Client: The target is an ArsR family transcriptional regulator from Halobacteria.

Target sequence: MRDLDETDLEIVRLLQEDARRPYSEIADAVGLSPPAVSDRVSRLEELGVIRQFTIDVDRTAFRNRQPLVLRLEVTPAAVERVFEDLRDLEATEHVFQLLDGTILAHVAIPDEPVHVWLREHVDLEVLEGYEVTPLARYEWSVGVSPADFALSCVVCGNDVGSDGAISQVGGETRAFCCETCKASFEAEYERLEQGVNED

Starting minibinder sequence: SFLEYLLRVLKASEEVMRRIMSLLEEALSSSGEEAERITKEFVRALVNAFVDNYSKMSPAERVEGKKGIVKAVLELRKKIRERERRQ

In silico complex, binder last:
Amino acid sequence: MRDLDETDLEIVRLLQEDARRPYSEIADAVGLSPPAVSDRVSRLEELGVIRQFTIDVDRTAFRNRQPLVLRLEVTPAAVERVFEDLRDLEATEHVFQLLDGTILAHVAIPDEPVHVWLREHVDLEVLEGYEVTPLARYEWSVGVSPADFALSCVVCGNDVGSDGAISQVGGETRAFCCETCKASFEAEYERLEQGVNED
Amino acid sequence: SFLEYLLRVLKASEEVMRRIMSLLEEALSSSGEEAERITKEFVRALVNAFVDNYSKMSPAERVEGKKGIVKAVLELRKKIRERERRQ
């Protein structure tokens, strides 16, 4: 996190709102050139901050899929292998390895018995047991807040928490502990800019 | 100098002070579009020092810093205009 700044946060927020947002539009918002935005995004991908660009689809538009949650109890020696095997399946939406070694997997499998699918895709010899729960609904919701970065308020210098605000000031993205600090400082900055541009 | 005084009011680090002082010298030794470009960099650097250190300044220092920035910028622009008239 040491190499992430307020500009990085705003780029991520803008892409989370709309990943199709043109880099020229992002560049205008953060005070960079489009190539500089592109370089920033590439670095965020290489650092693993942005893991991938993908789309959220309504699975009901696809036929013959059963959304399930699997709870797998796996022998300790095989937990990582089973996790990786599930991670790599096309049917897998999400997979979690719990600290106790249990694996939870959200999968959308073909219309067939679950034990048949498991036999085809998971080494049953290493399972101590499994549970299957039909999934009624799921939702992905991702947000980045100023609290996720170690940011300081421009006005008071205190660490910025989850109620913090972000604004573009002086060609750079700046953080504030609240909307009141943001608004008052933006007004003060505007007066300063007017003063330096008058002759 | 007034600029050195201003930079202390703004709580600028030695590195930032050297950067801003260098920009002033470059602006005064250049002409035309290059002088204007360097002047914009000078203004941006002063304003960023104000923003970066705002929380460390007292209310009185914030007022003094703003007035000083405006004064420093206007004086630089005046010196550039006067030099160009002589050429």
């Amino acid at each position: 996190m040491r190499d992430l700044d307020e500009t990085d946060l705003e780029i991520v927020r803008l892409l989370q709102e709309d990943a199709r947002r043109p880099y020229s539009e992002i560049a205008d918002a953060v005070g960079l050139s489009p190539p500089a935005v592109s370089d920033r995004v590439s670095r965020l991908e290489e650092l693993g901050v942005i893991r991938q660009f993908t789309i959220d689809v309504d699975r009901t538009a696809f036929r013959n899929r059963q959304p399930l949650v699997l709870r797998l109890e796996v022998t300790p020696a095989a937990v990582e292998r089973v996790f990786e095997d599930l991670r790599d399946l096309e049917a897998t939406e999400h997979v979690f390895q719990l600290l106790d070694g249990t694996i939870l997997a959200h999968v959308a499998i073909p219309d067939e018995p679950v034990h048949v699918w498991l036999r085809e895709h998971v080494d049953l010899e290493v399972l101590e047991g499994y549970e299957v729960t039909p999934l009624a609904r799921y939702e992905w919701s991702v947000g980045v807040s100023p609290a996720d970065f170690a940011l300081s308020c421009v006005v008071c210098g205190n660490d910025v928490g989850s109620d913090g605000a972000i604004s573009q000031v002086g060609g750079e993205t700046r953080a504030f502990c609240c909307e009141t600090c943001k608004a008052s400082f933006e007004a003060e900055y505007e007066r300063l800019e007017q003063g330096v541009n008058e002759d | 100098s007034f600029l050195e005084y201003l930079l202390r009011v703004l709580k600028a680090s030695e590195e930032v002070m050297r950067r801003i002082m260098s920009l002033l010298e470059e602006a005064l030794s250049s002409s035309g579009e290059e002088a204007e470009r360097i002047t914009k960099e000078f203004v941006r650097a002063l304003v960023n020092a104000f923003v970066d250190n705002y929380s460390k300044m007292s209310p009185a220092e914030r007022v003094e810093g703003k007035k000083g920035i405006v004064k420093a910028v206007l004086e630089l622009r005046k010196k550039i205009r006067e030099r160009e008239r002589r050429q």

Consultant: Every structure and every effect on binding here comes from a computational prediction, not a measurement.

Client: The first trial makes two mutations in the binder's helix 3, V51Y and Y54K. How does it fare?

Consultant: It ranks worse than the start. V51 originally sits against the target's V154, R174, F185 and Y189, while Y54 touches target V154, V155, F185 and E188 and hydrogen-bonds to E188. The variant cannot be placed reliably on the target, and this trial cannot separate the two mutations.

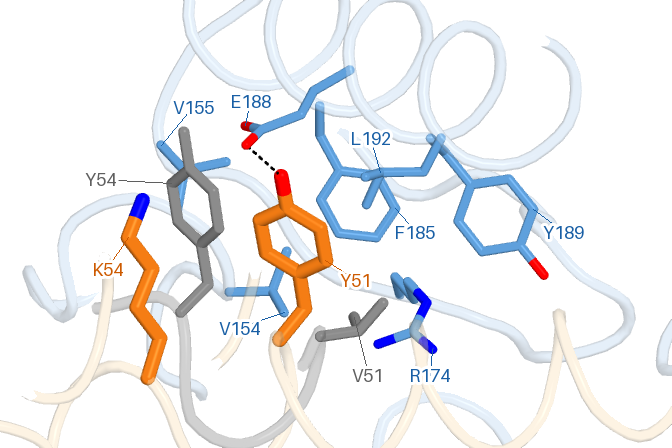
V51Y and Y54K, with old side chains in gray, new ones in orange and target residues, including V154, F185 and E188, in blue. Here and below, any dashes link polar atoms that lie close in one sampled model; the description keeps to bonds found in a majority of the models.

Client: What about S55D, on the same helix?

Consultant: That is computed to be strongly unfavorable. S55 rests against target C156, and its backbone hydrogen-bonds to that of target V154. No dependable binding mode emerges with aspartate, perhaps because a negative charge sits poorly so near the loop's backbone carbonyls.

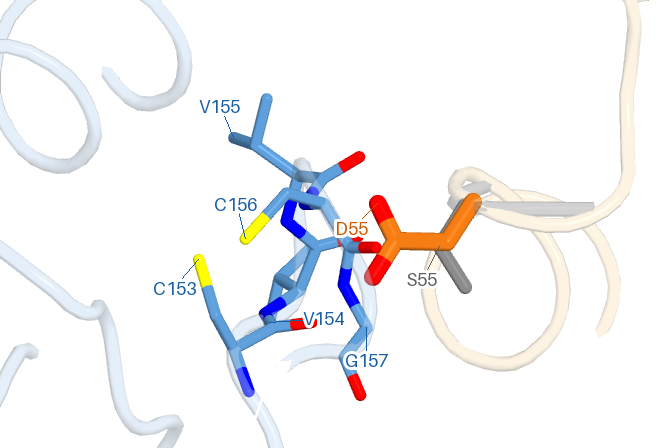
S55D, laid onto the earlier design's pose, beside target residues C153 to G157.

Client: And V51Y together with K66L, in helix 4?

Consultant: The pair ranks far worse, and its placement is uncertain. K66 normally lies along target E188 and L192 and forms a salt bridge with E188. Leucine could offer nonpolar contact, but it cannot pair with that charge.

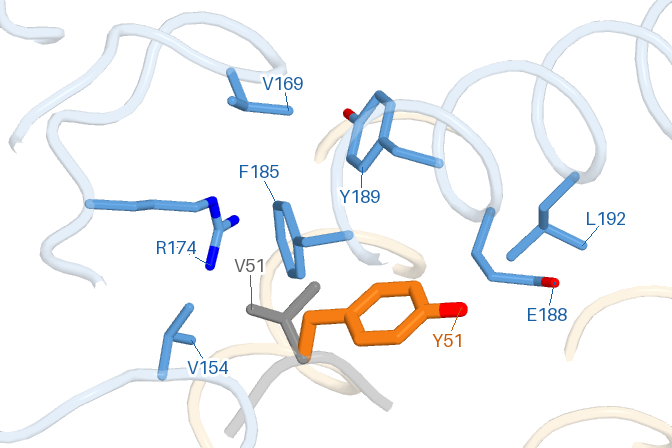
V51Y among target residues including V154, R174, F185 and Y189.

Client: What does V51Y do alone?

Consultant: It underperforms the start in silico, again without a reliable placement. Tyrosine is probably too bulky for the space valine fills between target V154, R174, F185 and Y189. The loss is smaller than with K66L added, which suggests that the binder's lysine contributes too.

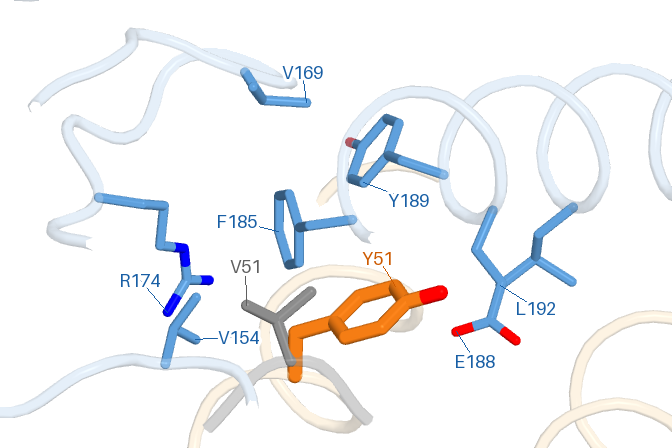
V51Y with the target's V154, V169, R174, F185 and Y189 nearby.

Client: How does N48H in helix 3 compare?

Consultant: It ranks worse. N48 only grazes target G170, E172 and R174, and the histidine variant has no trustworthy arrangement to inspect, so the contacts do not explain the loss.

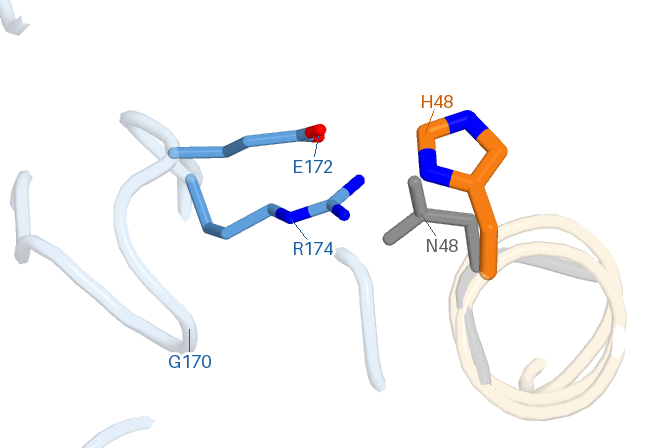
N48H beside target G170, E172 and R174.

Client: What happens with V43A, earlier in that helix?

Consultant: It is computed to be favorable and becomes the best design so far. Valine leans against target V196, whereas the smaller alanine hardly reaches it. Why less contact should help is unclear, though alanine's greater tendency to form helices may play a part.

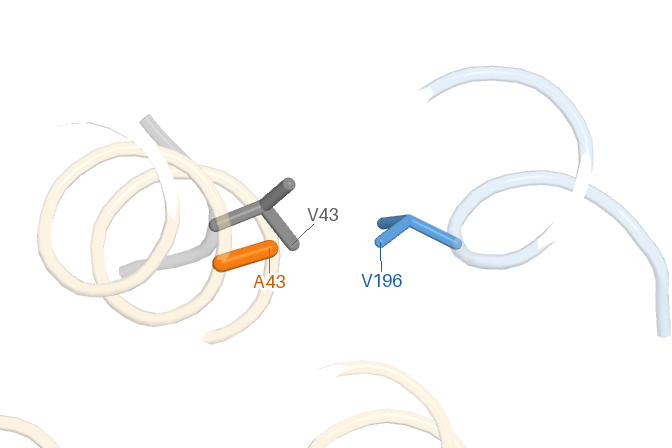
V43A opposite target V196.

Client: With A43 carried forward, what does R77V in helix 4 do?

Consultant: That variant ranks worse. R77 donates a hydrogen bond to the backbone of target V196, while valine makes no consistent contact with the target. The likely cost is the loss of a long, polar side chain that can reach this end of the target's helix.

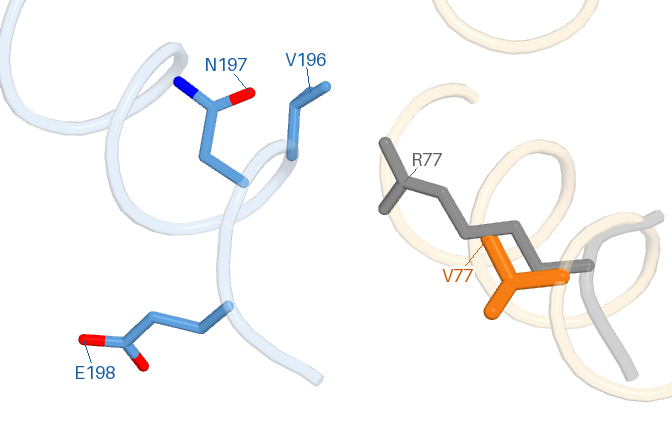
R77V near target V196, N197 and E198.

Client: And the helix 3 pair R44N and Y54L?

Consultant: Together they underperform badly in silico, leaving no well-defined complex. R44 only brushes target G170, whereas Y54 has broad contacts and a hydrogen bond to target E188 that leucine cannot make. Y54L is therefore the likelier cause, but this trial does not isolate it.

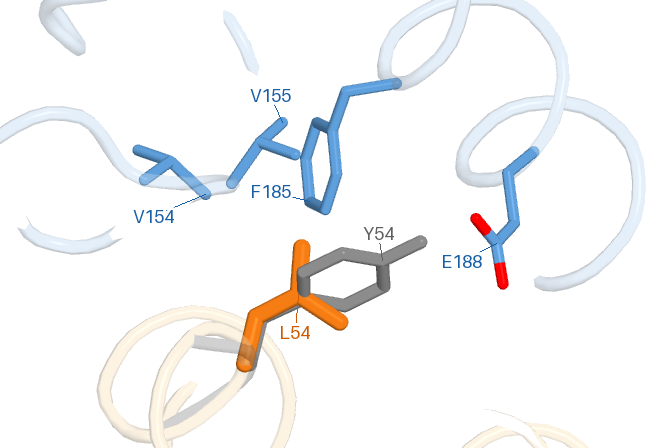
Y54L, laid onto the earlier design's pose, with target V154, V155, F185 and E188.

Client: What about F50W, in the same helix?

Consultant: It ranks better, so the best design so far now carries A43 and W50. Phenylalanine touches only L192 on the target, while tryptophan keeps that contact and adds F185 and E188. Its larger ring system seems to help by spanning successive turns of the target's helix.

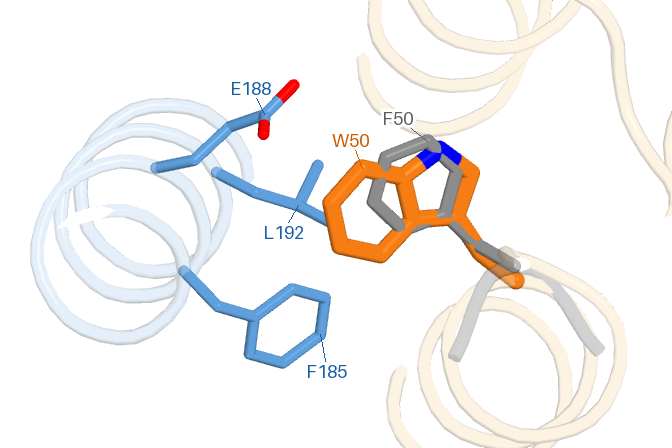
F50W alongside target F185, E188 and L192.

Client: How does Y54K fare alone on that design?

Consultant: It is computed to be highly unfavorable, and the binder's position becomes uncertain. Lysine might in principle pair with target E188, but it lacks the flat ring that tyrosine sets against target V154, V155 and F185. A complementary charge appears to be no substitute for that surface.

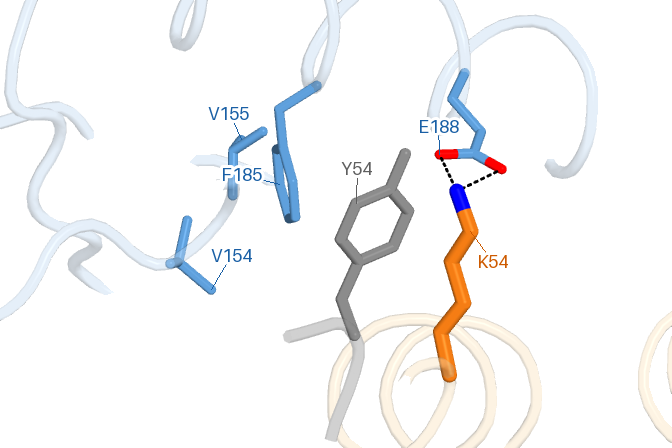
Y54K with target V154, V155, F185 and E188.

Client: What if the binder takes W50L?

Consultant: It ranks far worse. Leucine only skims target L192 and gives up tryptophan's contacts with F185 and E188. Nearby, the binder's Y54 and K66 stop packing against target E188, and V51 trades target Y189 for V154. With tryptophan ahead of both phenylalanine and leucine, this position seems to reward a large aromatic surface.

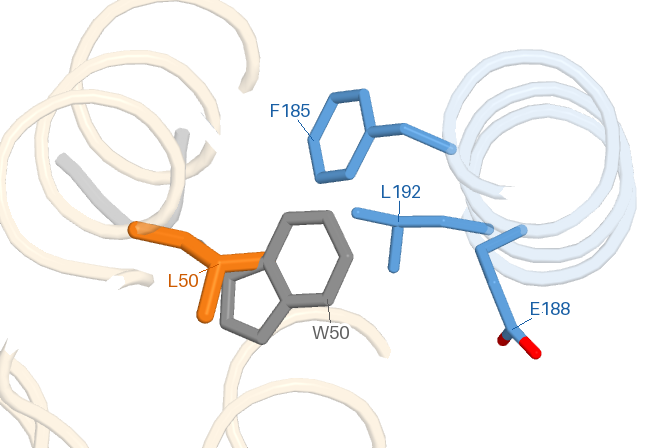
W50L facing target F185, E188 and L192.

Client: And V51F, next door?

Consultant: That underperforms by a wide margin in silico. In the best design so far, V51 nestles among target V169, R174, F185 and Y189, but with phenylalanine no convincing placement appears. Tyrosine also loses here, which points to ring bulk as the problem more than to tyrosine's hydroxyl.

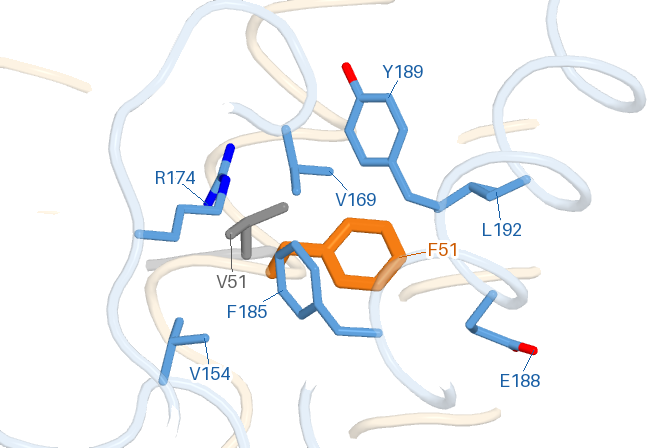
V51F among target residues including V169, R174, F185 and Y189.

Client: What comes of combining S55R with R62K, in helix 4?

Consultant: The combination ranks far worse. R55 touches target G157, but serine's contact with C156 and its backbone hydrogen bond with V154 are gone. K62 makes no lasting contact, where R62 hydrogen-bonds to the backbone of target V155. Both mutations remove links to the same loop, so neither can be singled out.

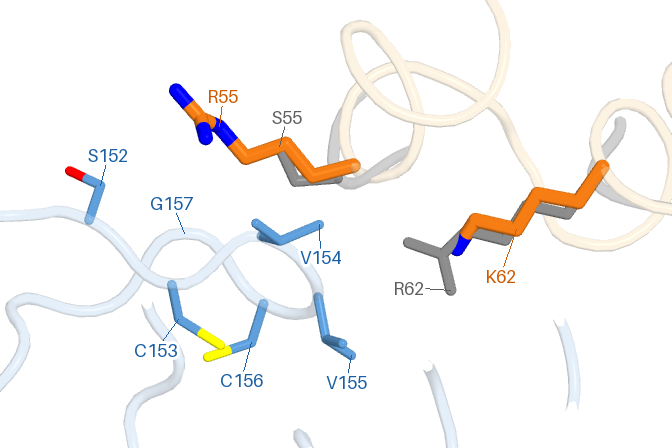
S55R and R62K beside target residues S152 to G157.

Client: How about V47M in helix 3 with L74K in helix 4?

Consultant: This pair outperforms the best design so far in silico, and both mutations are carried forward. Methionine keeps valine's contacts with target Y189 and L192 and extends to E193. K74 lightly brushes target G195 and E198, where leucine brushes only E198.

Elsewhere, the binder's R44 settles against target G170, and N48 gains hydrogen bonds to target R174 and the G170 backbone. In exchange, R62 loses its bond to target V155, and R81 its salt bridge with target D199. Methionine's longer, flexible side chain may help the binder seat differently, but the credit belongs to the pair.

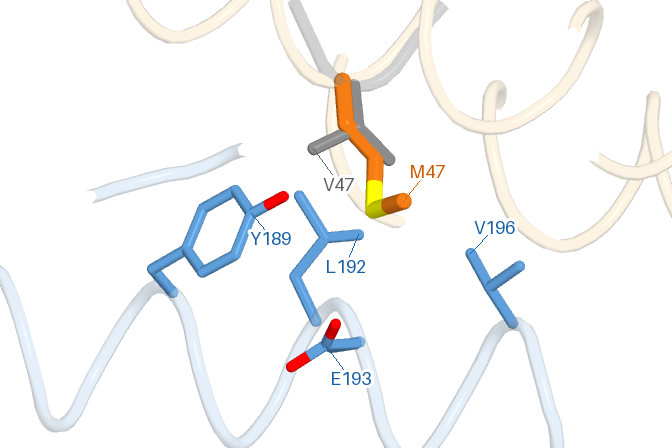
V47M with target Y189, L192, E193 and V196.

Client: What does R44M do on that background?

Consultant: It ranks about the same, so R44 stays. Methionine lies against target G170 as arginine does, suggesting that this contact needs no positive charge. The binder's M47 also reaches target V196, and R81 regains its salt bridge with target D199, without a net predicted benefit.

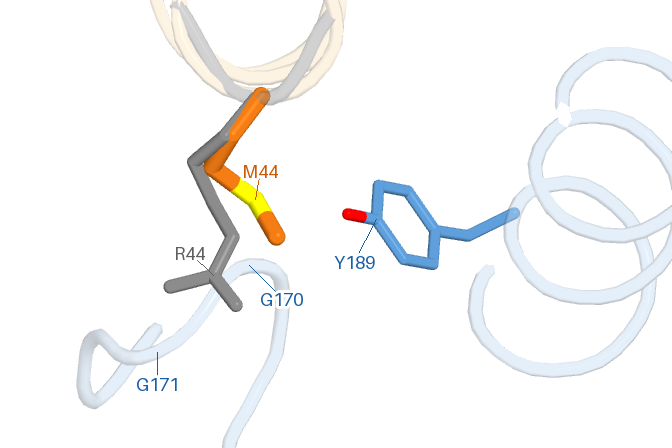
R44M near target G170, G171 and Y189.

Client: And Y54S?

Consultant: Serine is computed to be very unfavorable. Of tyrosine's target partners it keeps only F185, losing V154, V155 and E188, hydrogen bond included. The binder's N48 also loses both hydrogen bonds and V51 its contact with target V154, although R62 gains a salt bridge with target E188. A hydroxyl apparently does little without the ring that fills the space and positions it.

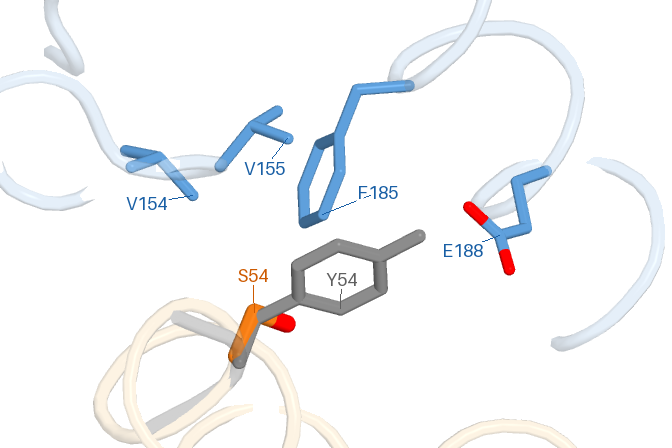
Y54S opposite target V154, V155, F185 and E188.

Client: What is the effect of R44H?

Consultant: It is computed to be roughly neutral and is not kept. Histidine maintains the contact with target G170 and adds a hydrogen bond to its backbone. Since arginine, methionine and histidine rank alike, this position seems tolerant.

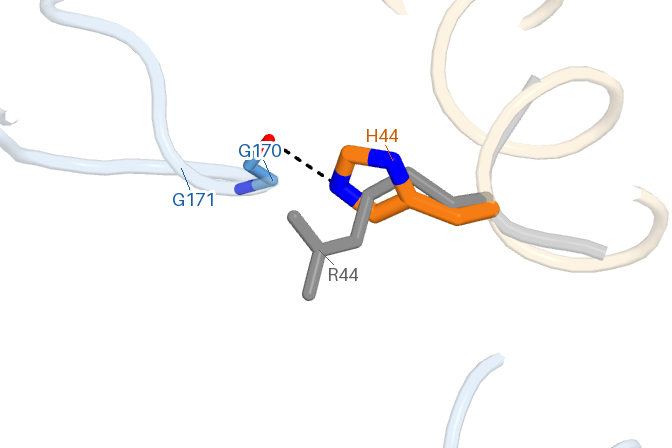
R44H beside target G170 and G171.

Client: Which design is best overall?

Consultant: The one carrying V43A, V47M, F50W and L74K. It ranks far better than the start, and its interface is predicted with confidence.

Its sequence: SFLEYLLRVLKASEEVMRRIMSLLEEALSSSGEEAERITKEFARALMNAWVDNYSKMSPAERVEGKKGIVKAVKELRKKIRERERRQ

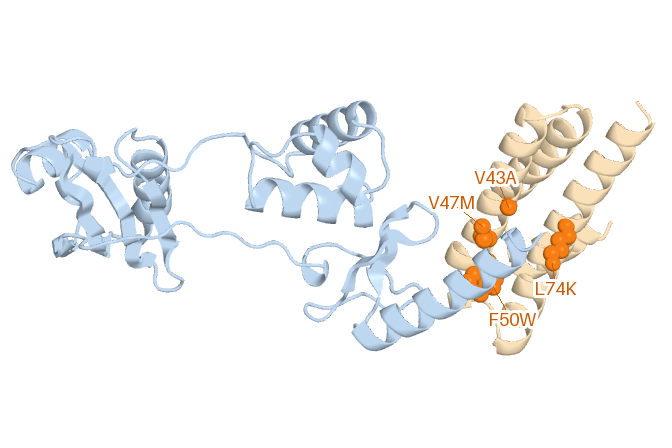
The whole final complex, with the target in pale blue, the binder in pale orange and side chains that differ from the start as orange spheres.

Client: So what does this target want from a binder?

Consultant: The predictions favor a closely fitted, mostly nonpolar face on helix 3, set against target V154, F185, Y189 and L192. That means a large aromatic at binder position 50, a compact valine at 51, and tyrosine at 54, whose ring packs while its hydroxyl reaches target E188. Alanine is preferred to valine at 43, and methionine suits 47, at least alongside K74.

Polar links surround that face in the model. The small S55 lies backbone to backbone with target V154, N48 bonds to target G170 and R174, and D52 pairs with R174 despite lying near the like-charged target E172. From helix 4, K66 pairs with target E188, R77 reaches the target's V196 backbone, and I69, V70 and V73 cover target L192, G195 and V196.

The predictions disfavor aromatic rings at binder position 51, leucine at 50, lysine or serine at 54, aspartate at 55, histidine at 48 and valine at 77. Position 44 appears to leave the most room for variation.